Researcher: The target is large ribosomal subunit protein bL21 from Candidatus Kuenenbacteria bacterium: MSKIAVVRTGGKQYVVKEKDTIKAEKLNLNVGDKLDLEVLMLGEEDGSKVEVGQPVLSTKSKAKVVEQGRAKKIRVVHYKNKTRQHKVYGHRQPFTKLEIESLG

The starting nanobody, numbered sequentially along its chain, is: QVQLQESGGGLVQSGGSLRLSCAASRNISSLVWVGWYRQAPGNQRELVASIILYDPGLYVDSVKGRFTISRDIAENTVYLQMNSLNPEDTAVYYCKGVTARGRTSYQYWGKGTQVTVSS

The two are predicted to dock like this:
């Protein structure tokens, strides 16, 4: 069984293993920068050896910025109950891709 | 102690659906991990789906898109909705729950419920 952690960044939680990548809310960091992530839980995938913070554990997960980017466009579906044109606008949410180097 | 009891198993045709329930003797909000395992004859018991803290469910590849794990605090029950069943899903299904206090954790298993999918 693999070790897992629940980490928190940008107000969101992620279940991760070592070497996973996650797309987090944009952070003002450079590619290659390292950072600590809050750890809410450590354990194994099967629910064994679980340790839970109150709300966070004292240990930190280590991560590295591997990409700064923007998400793919979101398309809006037209509604035509009335003869009205509606423009489709692209929205690309900025993100920071992180690689998990250690769980905690 | 937490006691877990599964129900909802049975015989179903390929392509059908079943909803498994796992009733807990204590408030399931105290379970920091809940999950469903299955064991087919001659195989090891394998994890199928789990909920860790408040995150959306996690699934093994063979069931993604077909199975949904959830919990209902008011009914004190964990569910596994199984859609698009095929004969390879035939197994005894077990519920597992985990409580934790700091570094000490306690695991609880149900007795299992049989799911049989006919072709």
């Amino acid at each position: 069984m693999s070790k897992i952690a629940v980490v928190r960044t940008g107000g969101k939680q992620y279940v991760v293993k070592e070497k996973d990548t996650i797309k987090a809310e944009k952070l003002n960091l450079n590619v290659g920068d390292k950072l600590d992530l809050e750890v809410l839980m450590l354990g194994e995938e099967d629910g064994s050896k679980v340790e839970v913070g109150q709300p966070v554990l004292s240990t930190k997960s280590k991560a590295k910025v591997v990409e700064q980017g923007r998400a793919k466009k979101i398309r809006v579906v037209h509604y035509k109950n009335k003869t009205r044109q509606h423009k489709v606008y692209g929205h690309r949410q900025p993100f920071t891709k992180l690689e998990i180097e250690s769980l905690g | 102690q937490v006691q877990l009891q599964e129900s909802g198993g049975g015989l179903v045709q390929s392509g059908g659906s079943l909803r498994l329930s796992c009733a807990a003797s204590r408030n399931i909000s105290s379970l920091v991990w809940v999950g469903w395992y299955r064991q087919a004859p001659g195989n090891q018991r394998e994890l199928v789906a789990s909920i860790i803290l408040y995150d959306p469910g996690l699934y093994v590849d063979s069931v993604k898109g077909r199975f949904t794990i959830s919990r209902d605090i008011a009914e004190n029950t964990v569910y596994l909705q199984m859609n698009s069943l095929n004969p390879e899903d035939t197994a005894v299904y077990y519920c597992k729950g985990v409580t934790a206090r700091g570094r000490t954790s306690y695991q609880y298993w149900g007795k299992g419920t049989q799911v049989t999918v006919s072709s």

Modeller: All structures and changes in binding here are predictions, not measurements.

Researcher: What happens with Leu58Met in the binder's CDR2 and Gly102Leu in CDR3?

Modeller: Predicted affinity is lower, so the starting design remains the running best. Leu58 only grazes the target's Val15, as Gly102 does the target's Val50, Glu51 and Val52. The variant has no reliable binding pose, and neither mutation can be blamed separately.

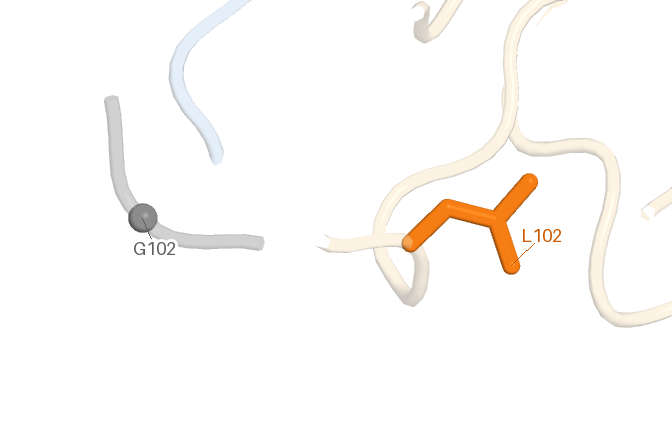
Gly102Leu on the earlier design's pose, with the old side chain gray and the new orange; target residues, blue in close-ups, are too distant to appear. In every panel, a dashed line is a polar contact in that particular model; the discussion ignores those that don't recur across predictions.

Researcher: How about Gly102Ala with Ser105Trp, both in CDR3?

Modeller: The calculation disfavors the pair. Ser105 sits against the target's Val50, and with both mutations the binder cannot be placed confidently. Tryptophan may be too bulky there, though alanine also removes glycine's backbone freedom.

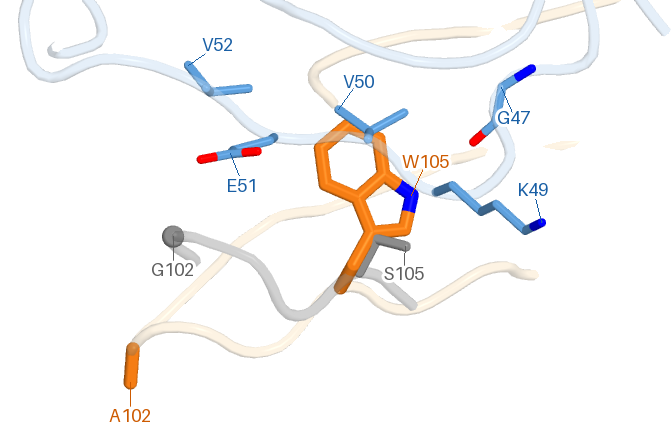
Ser105Trp and Gly102Ala on the earlier pose, near target Gly47 and Lys49 through Val52.

Researcher: And Leu53Met in CDR2?

Modeller: Predicted affinity is essentially unchanged, and leucine stays. Leu53 packs against the target's Val6, whereas methionine reaches the target's Leu40 instead. Trading one hydrophobic contact for another plausibly leaves little net difference.

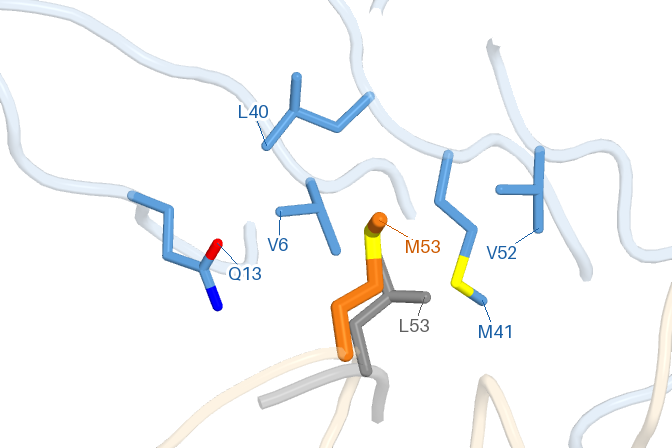
Leu53Met with target Val6, Gln13, Leu40, Met41 and Val52.

Researcher: What does Val98Ile do in CDR3?

Modeller: It lowers predicted affinity. Val98 rests against Gly47 and Val50 in a target loop, while the isoleucine variant has no dependable pose. Even one extra carbon may be too much so close to that loop's backbone.

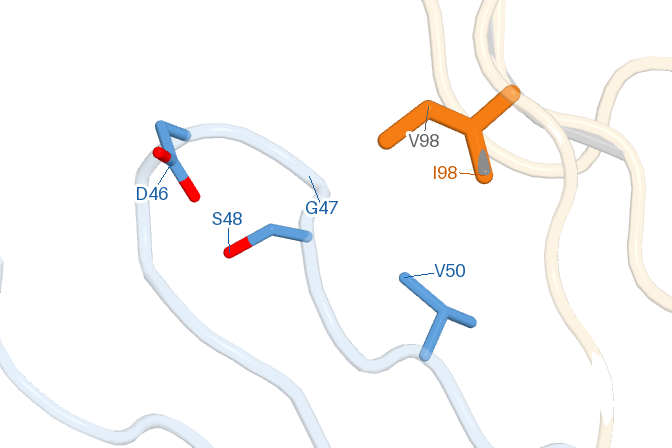
Val98Ile on the earlier pose, beside target Asp46, Gly47, Ser48 and Val50.

Researcher: In CDR1, what about Val32Leu with Trp33Tyr?

Modeller: Together they are disfavored by the calculation. Val32 touches the target's Val52, and Trp33 hydrogen-bonds to the backbone of the target's Glu45 while lying against Asp46 and Gly47. No convincing pose emerges for the variant. Tyrosine may not reproduce tryptophan's broad face and donor geometry, but leucine could also be responsible.

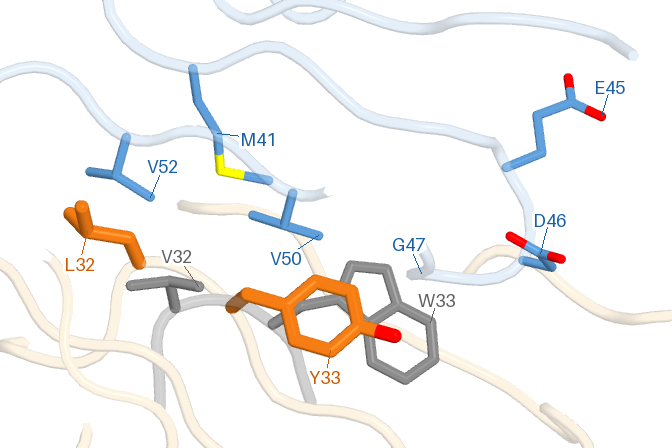
Trp33Tyr and Val32Leu with target Met41, Glu45, Asp46, Gly47, Val50 and Val52.

Researcher: How does Ser105Leu fare?

Modeller: Predicted affinity drops. Serine's contact with the target's Val50 gives way to an uncertain pose. A neighboring valine might seem to invite leucine, but this result suggests the position suits something small or polar.

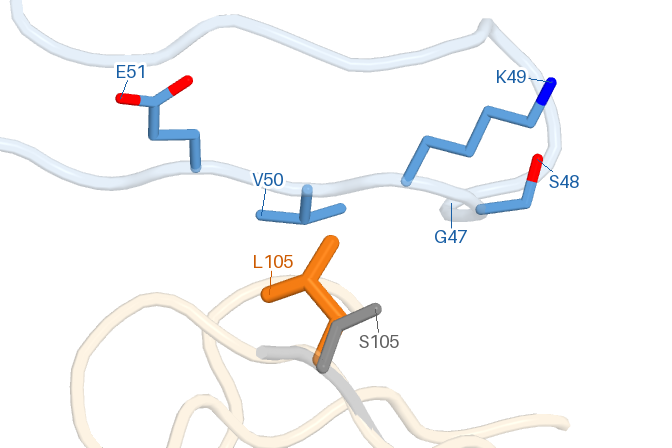
Ser105Leu on the earlier pose, beside target Gly47 through Glu51.

Researcher: And Ala100Ile in CDR3?

Modeller: The calculation rates it about level with the running best, which keeps alanine. Ala100 also leans on the target's Val50. The isoleucine variant lacks a trustworthy pose, so contacts cannot explain the tie.

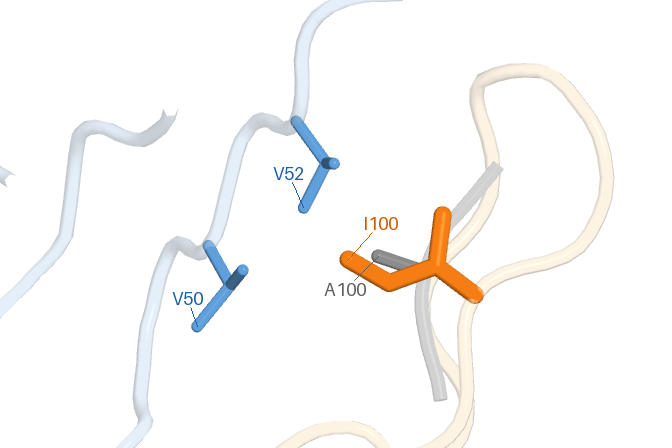
Ala100Ile on the earlier pose, near target Val50 and Val52.

Researcher: What about Val98Phe?

Modeller: This mutation is disfavored by the calculation. Where valine fits against the target's Gly47 and Val50, phenylalanine leaves the binder's placement unresolved. Taken with isoleucine, that points to limited room.

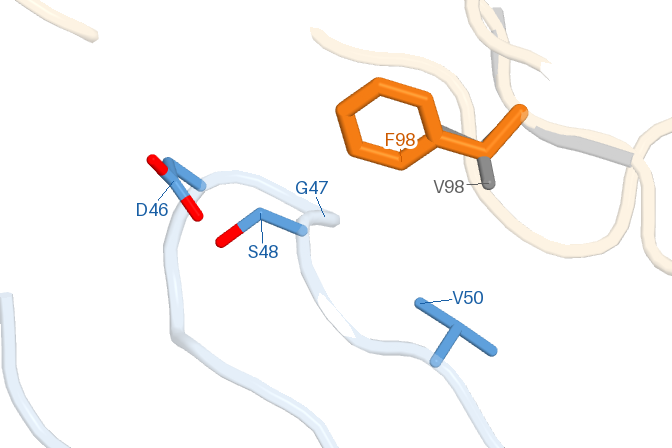
Val98Phe on the earlier pose, beside target Asp46, Gly47, Ser48 and Val50.

Researcher: Suppose Ile52Phe in CDR2 is combined with Lys96Trp in CDR3?

Modeller: Predicted affinity is lower, and the starting design still stands. The binder's Ile52 packs against the target's Val15 and Met41, and Lys96 donates a hydrogen bond to the backbone of the target's Asp46. The variant has no credible pose. Crowding by either ring, or loss of lysine's amine, could account for that.

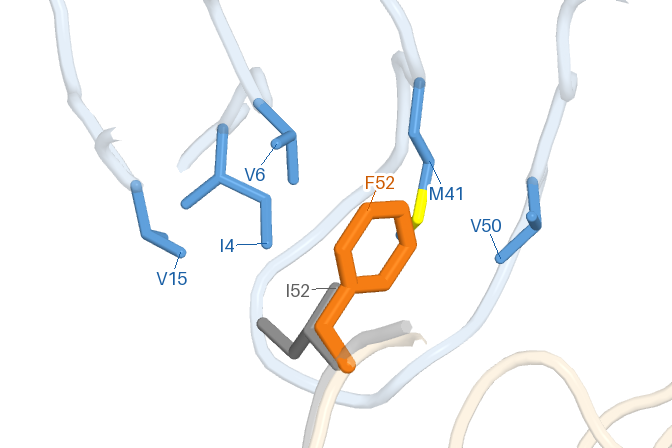
Ile52Phe on the earlier pose, among target Ile4, Val6, Val15, Met41 and Val50.

Researcher: What does Pro56Leu do in CDR2?

Modeller: Predicted affinity is much higher, and this variant becomes the running best. Proline makes no consistent contact, but leucine nestles against Val6, Gln13, Tyr14 and Val15 on the target's strands. The binder's Ile52 also gains the target's Val6, although Asp55 loses the target's Val15 and Val98 loses the target's Val50. Covering this largely hydrophobic patch probably outweighs those losses, and removing proline may let the loop settle differently.

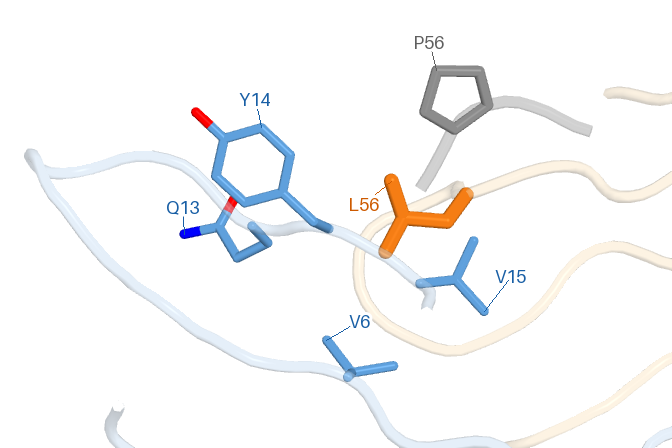
Pro56Leu with target Val6, Gln13, Tyr14 and Val15.

Researcher: From there, what about Leu56Ile?

Modeller: The calculation disfavors it, so leucine is retained. Isoleucine keeps the target's Val15 but loses Val6, Gln13 and Tyr14. The target's Val6 also exchanges the binder's Ile52 for Tyr54. Isoleucine branches nearer the backbone, so its shape apparently covers the patch less well despite similar hydrophobicity.

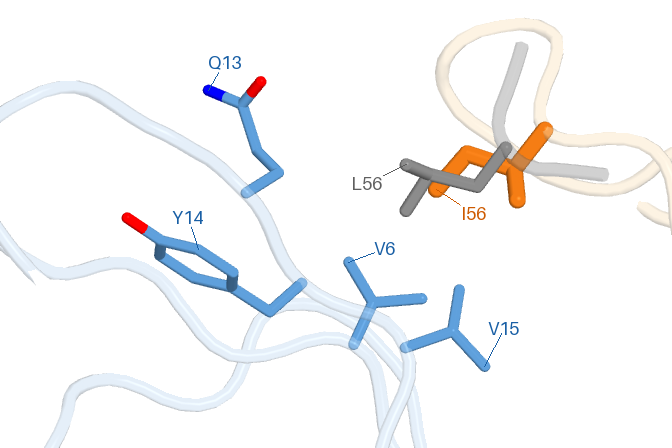
Leu56Ile with target Val6, Gln13, Tyr14 and Val15.

Researcher: And Leu53Phe?

Modeller: Predicted affinity falls. In the running best, Leu53 touches the target's Met41 and Val52, and phenylalanine keeps only the valine. The binder's Ile52 loses the target's Val6, though framework Tyr37 gains a hydrogen bond to the target's Asp46 backbone. A rigid ring may fit here less easily than leucine or methionine.

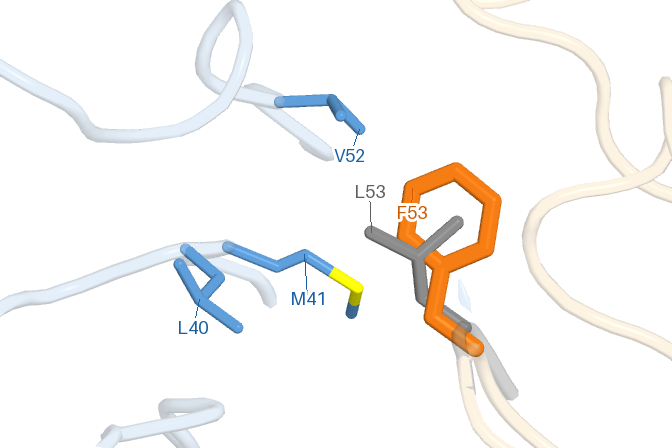
Leu53Phe with target Leu40, Met41 and Val52.

Researcher: How does Leu58Lys compare?

Modeller: It is disfavored by the calculation. Leucine now packs against the target's Val15, and so does lysine. The binder's Val98 regains the target's Val50, while Ile52 loses the target's Val6. That loss, or placing a charge beside a hydrophobic surface, may be the cost.

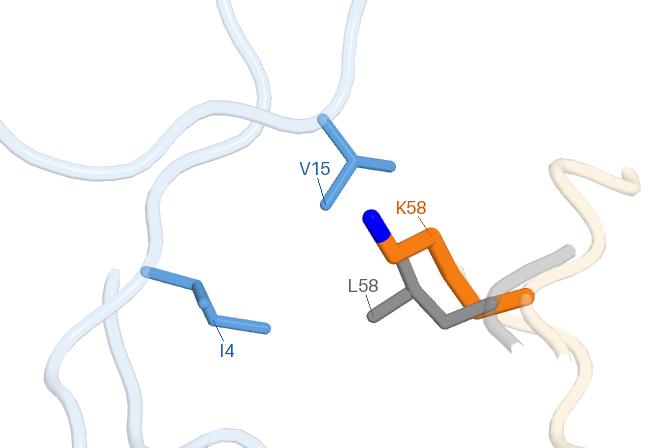
Leu58Lys with target Ile4 and Val15.

Researcher: What about Gly102Ser?

Modeller: Predicted affinity hardly moves, and glycine stays. Both residues merely brush the target's Val50 and Glu51, so the added hydroxyl seems to have little to engage.

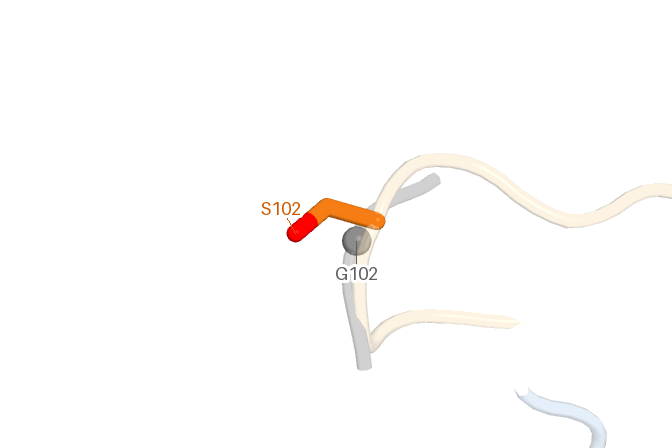
Gly102Ser, with no target residue near enough to draw.

Researcher: And Ala100Gly with Ser105Ala?

Modeller: The pair gives lower predicted affinity. Ala100 lightly touches the target's Val50 and Val52, and Ser105 the target's Lys49 and Val50. Neither replacement keeps a stable contact. Those light touches may matter, or glycine may loosen CDR3, but the two effects cannot be separated.

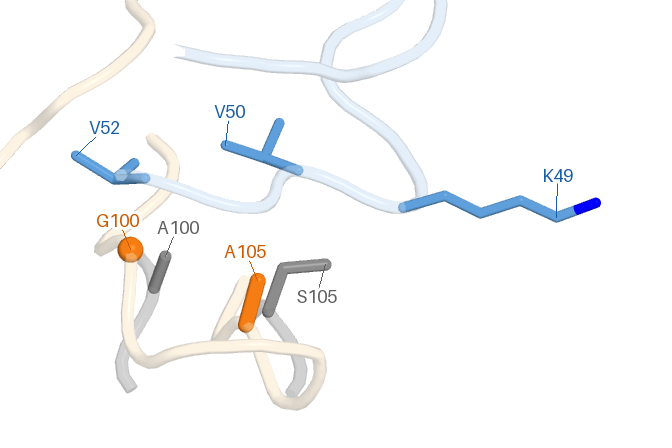
Ser105Ala and Ala100Gly with target Lys49, Val50 and Val52.

Researcher: What happens with Leu56Phe?

Modeller: The calculation finds little difference, so Leu56 remains. Phenylalanine covers the same target residues, Val6, Gln13, Tyr14 and Val15, and the binder's Tyr54 picks up Val6 too. Set beside proline and isoleucine, this suggests that spanning the patch matters more than whether the side chain is aromatic.

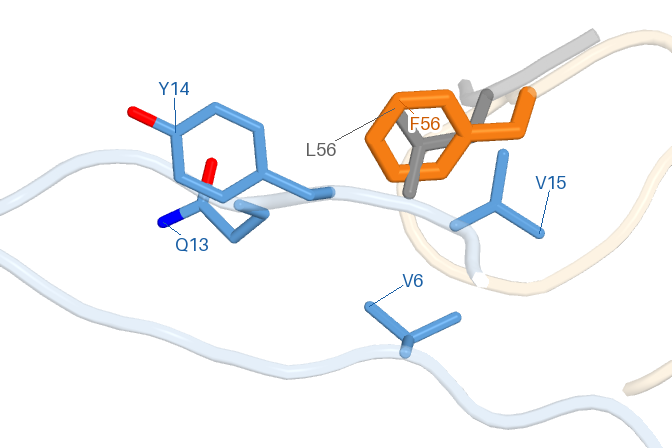
Leu56Phe with target Val6, Gln13, Tyr14 and Val15.

Researcher: How about Ile52Leu in the binder?

Modeller: It is favored by the calculation and joins Leu56 in the running best. Isoleucine contacts the target's Val6 and Val15, and leucine keeps both while adding Met41. Moving the branch outward seems to fill this hydrophobic site better without adding bulk.

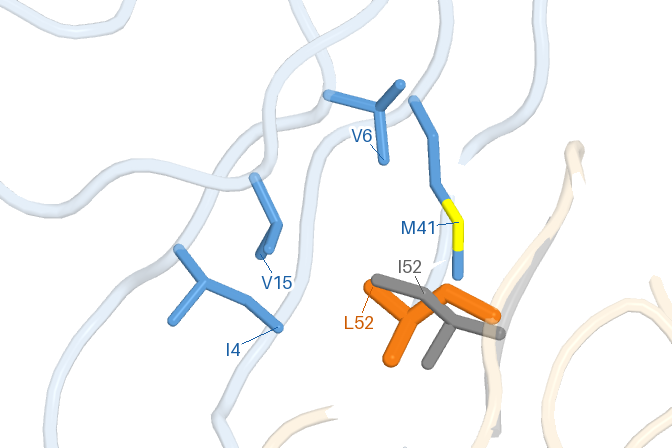
Ile52Leu with target Ile4, Val6, Val15 and Met41.

Researcher: And Leu58Met together with Val98Thr?

Modeller: Predicted affinity is higher, and both mutations are kept. Methionine preserves leucine's contact with the target's Val15 and extends to Ile4. Valine packs against the target's Gly47 and Val50, whereas threonine, of similar size, keeps Val50 and hydrogen-bonds to the Gly47 backbone. The binder's Val32 also gains the target's Val50, and Ser105 forms hydrogen bonds to the target's Lys49 and Val50 backbone. Both mutations look chemically suitable, but neither is isolated, and Leu58Met also appears in the disfavored pair with Gly102Leu.

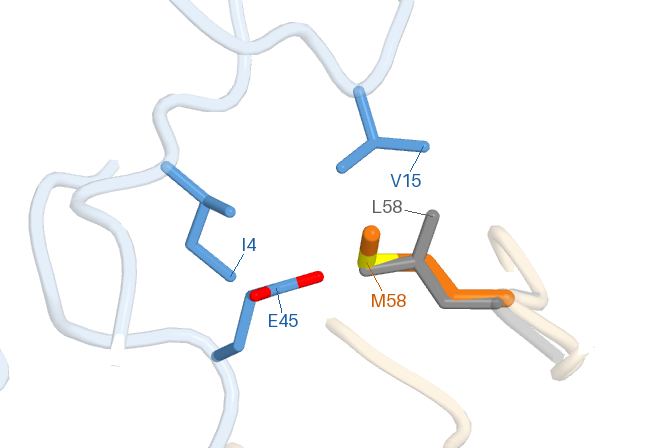
Leu58Met with target Ile4, Val15 and Glu45.

Researcher: Which design is best overall?

Modeller: The one carrying Ile52Leu, Pro56Leu, Leu58Met and Val98Thr. Its interface is confidently modelled, and its predicted affinity is far higher than the starting design's: QVQLQESGGGLVQSGGSLRLSCAASRNISSLVWVGWYRQAPGNQRELVASILLYDLGMYVDSVKGRFTISRDIAENTVYLQMNSLNPEDTAVYYCKGTTARGRTSYQYWGKGTQVTVSS

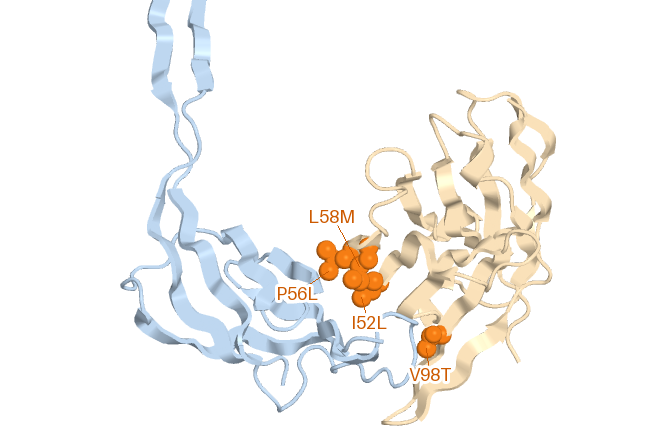
The final complex, with the target pale blue, the binder pale orange and mutated side chains as orange spheres.

Researcher: What does this target want from a binder?

Modeller: The predictions favor well-shaped hydrophobic side chains over the target's strands. In CDR2, Leu52 and Leu56 cover the target's Val6 and Val15, with phenylalanine a comparable choice at binder position 56. Leu53 meets the target's Met41 and Val52, Tyr54 its Gln13 and Leu40, and Met58 its Ile4 and Val15.

Along the target's loop, the favored design supplies hydrogen bonds to the backbone. These come from the binder's Trp33, Lys96, Thr98, Ser105 and Gln107, with positions 98 and 105 staying small and polar. The binder's Val32 packs against the target's Val50 and Val52, and Arg103 forms a salt bridge with the target's Glu51.

The predictions argue against proline or isoleucine at binder position 56, phenylalanine at 53, lysine at 58, and larger hydrophobic residues at 98 or 105. Replacing Trp33 or Lys96, or trimming Ala100 and Ser105, also looks unpromising, although that evidence comes only from paired mutations.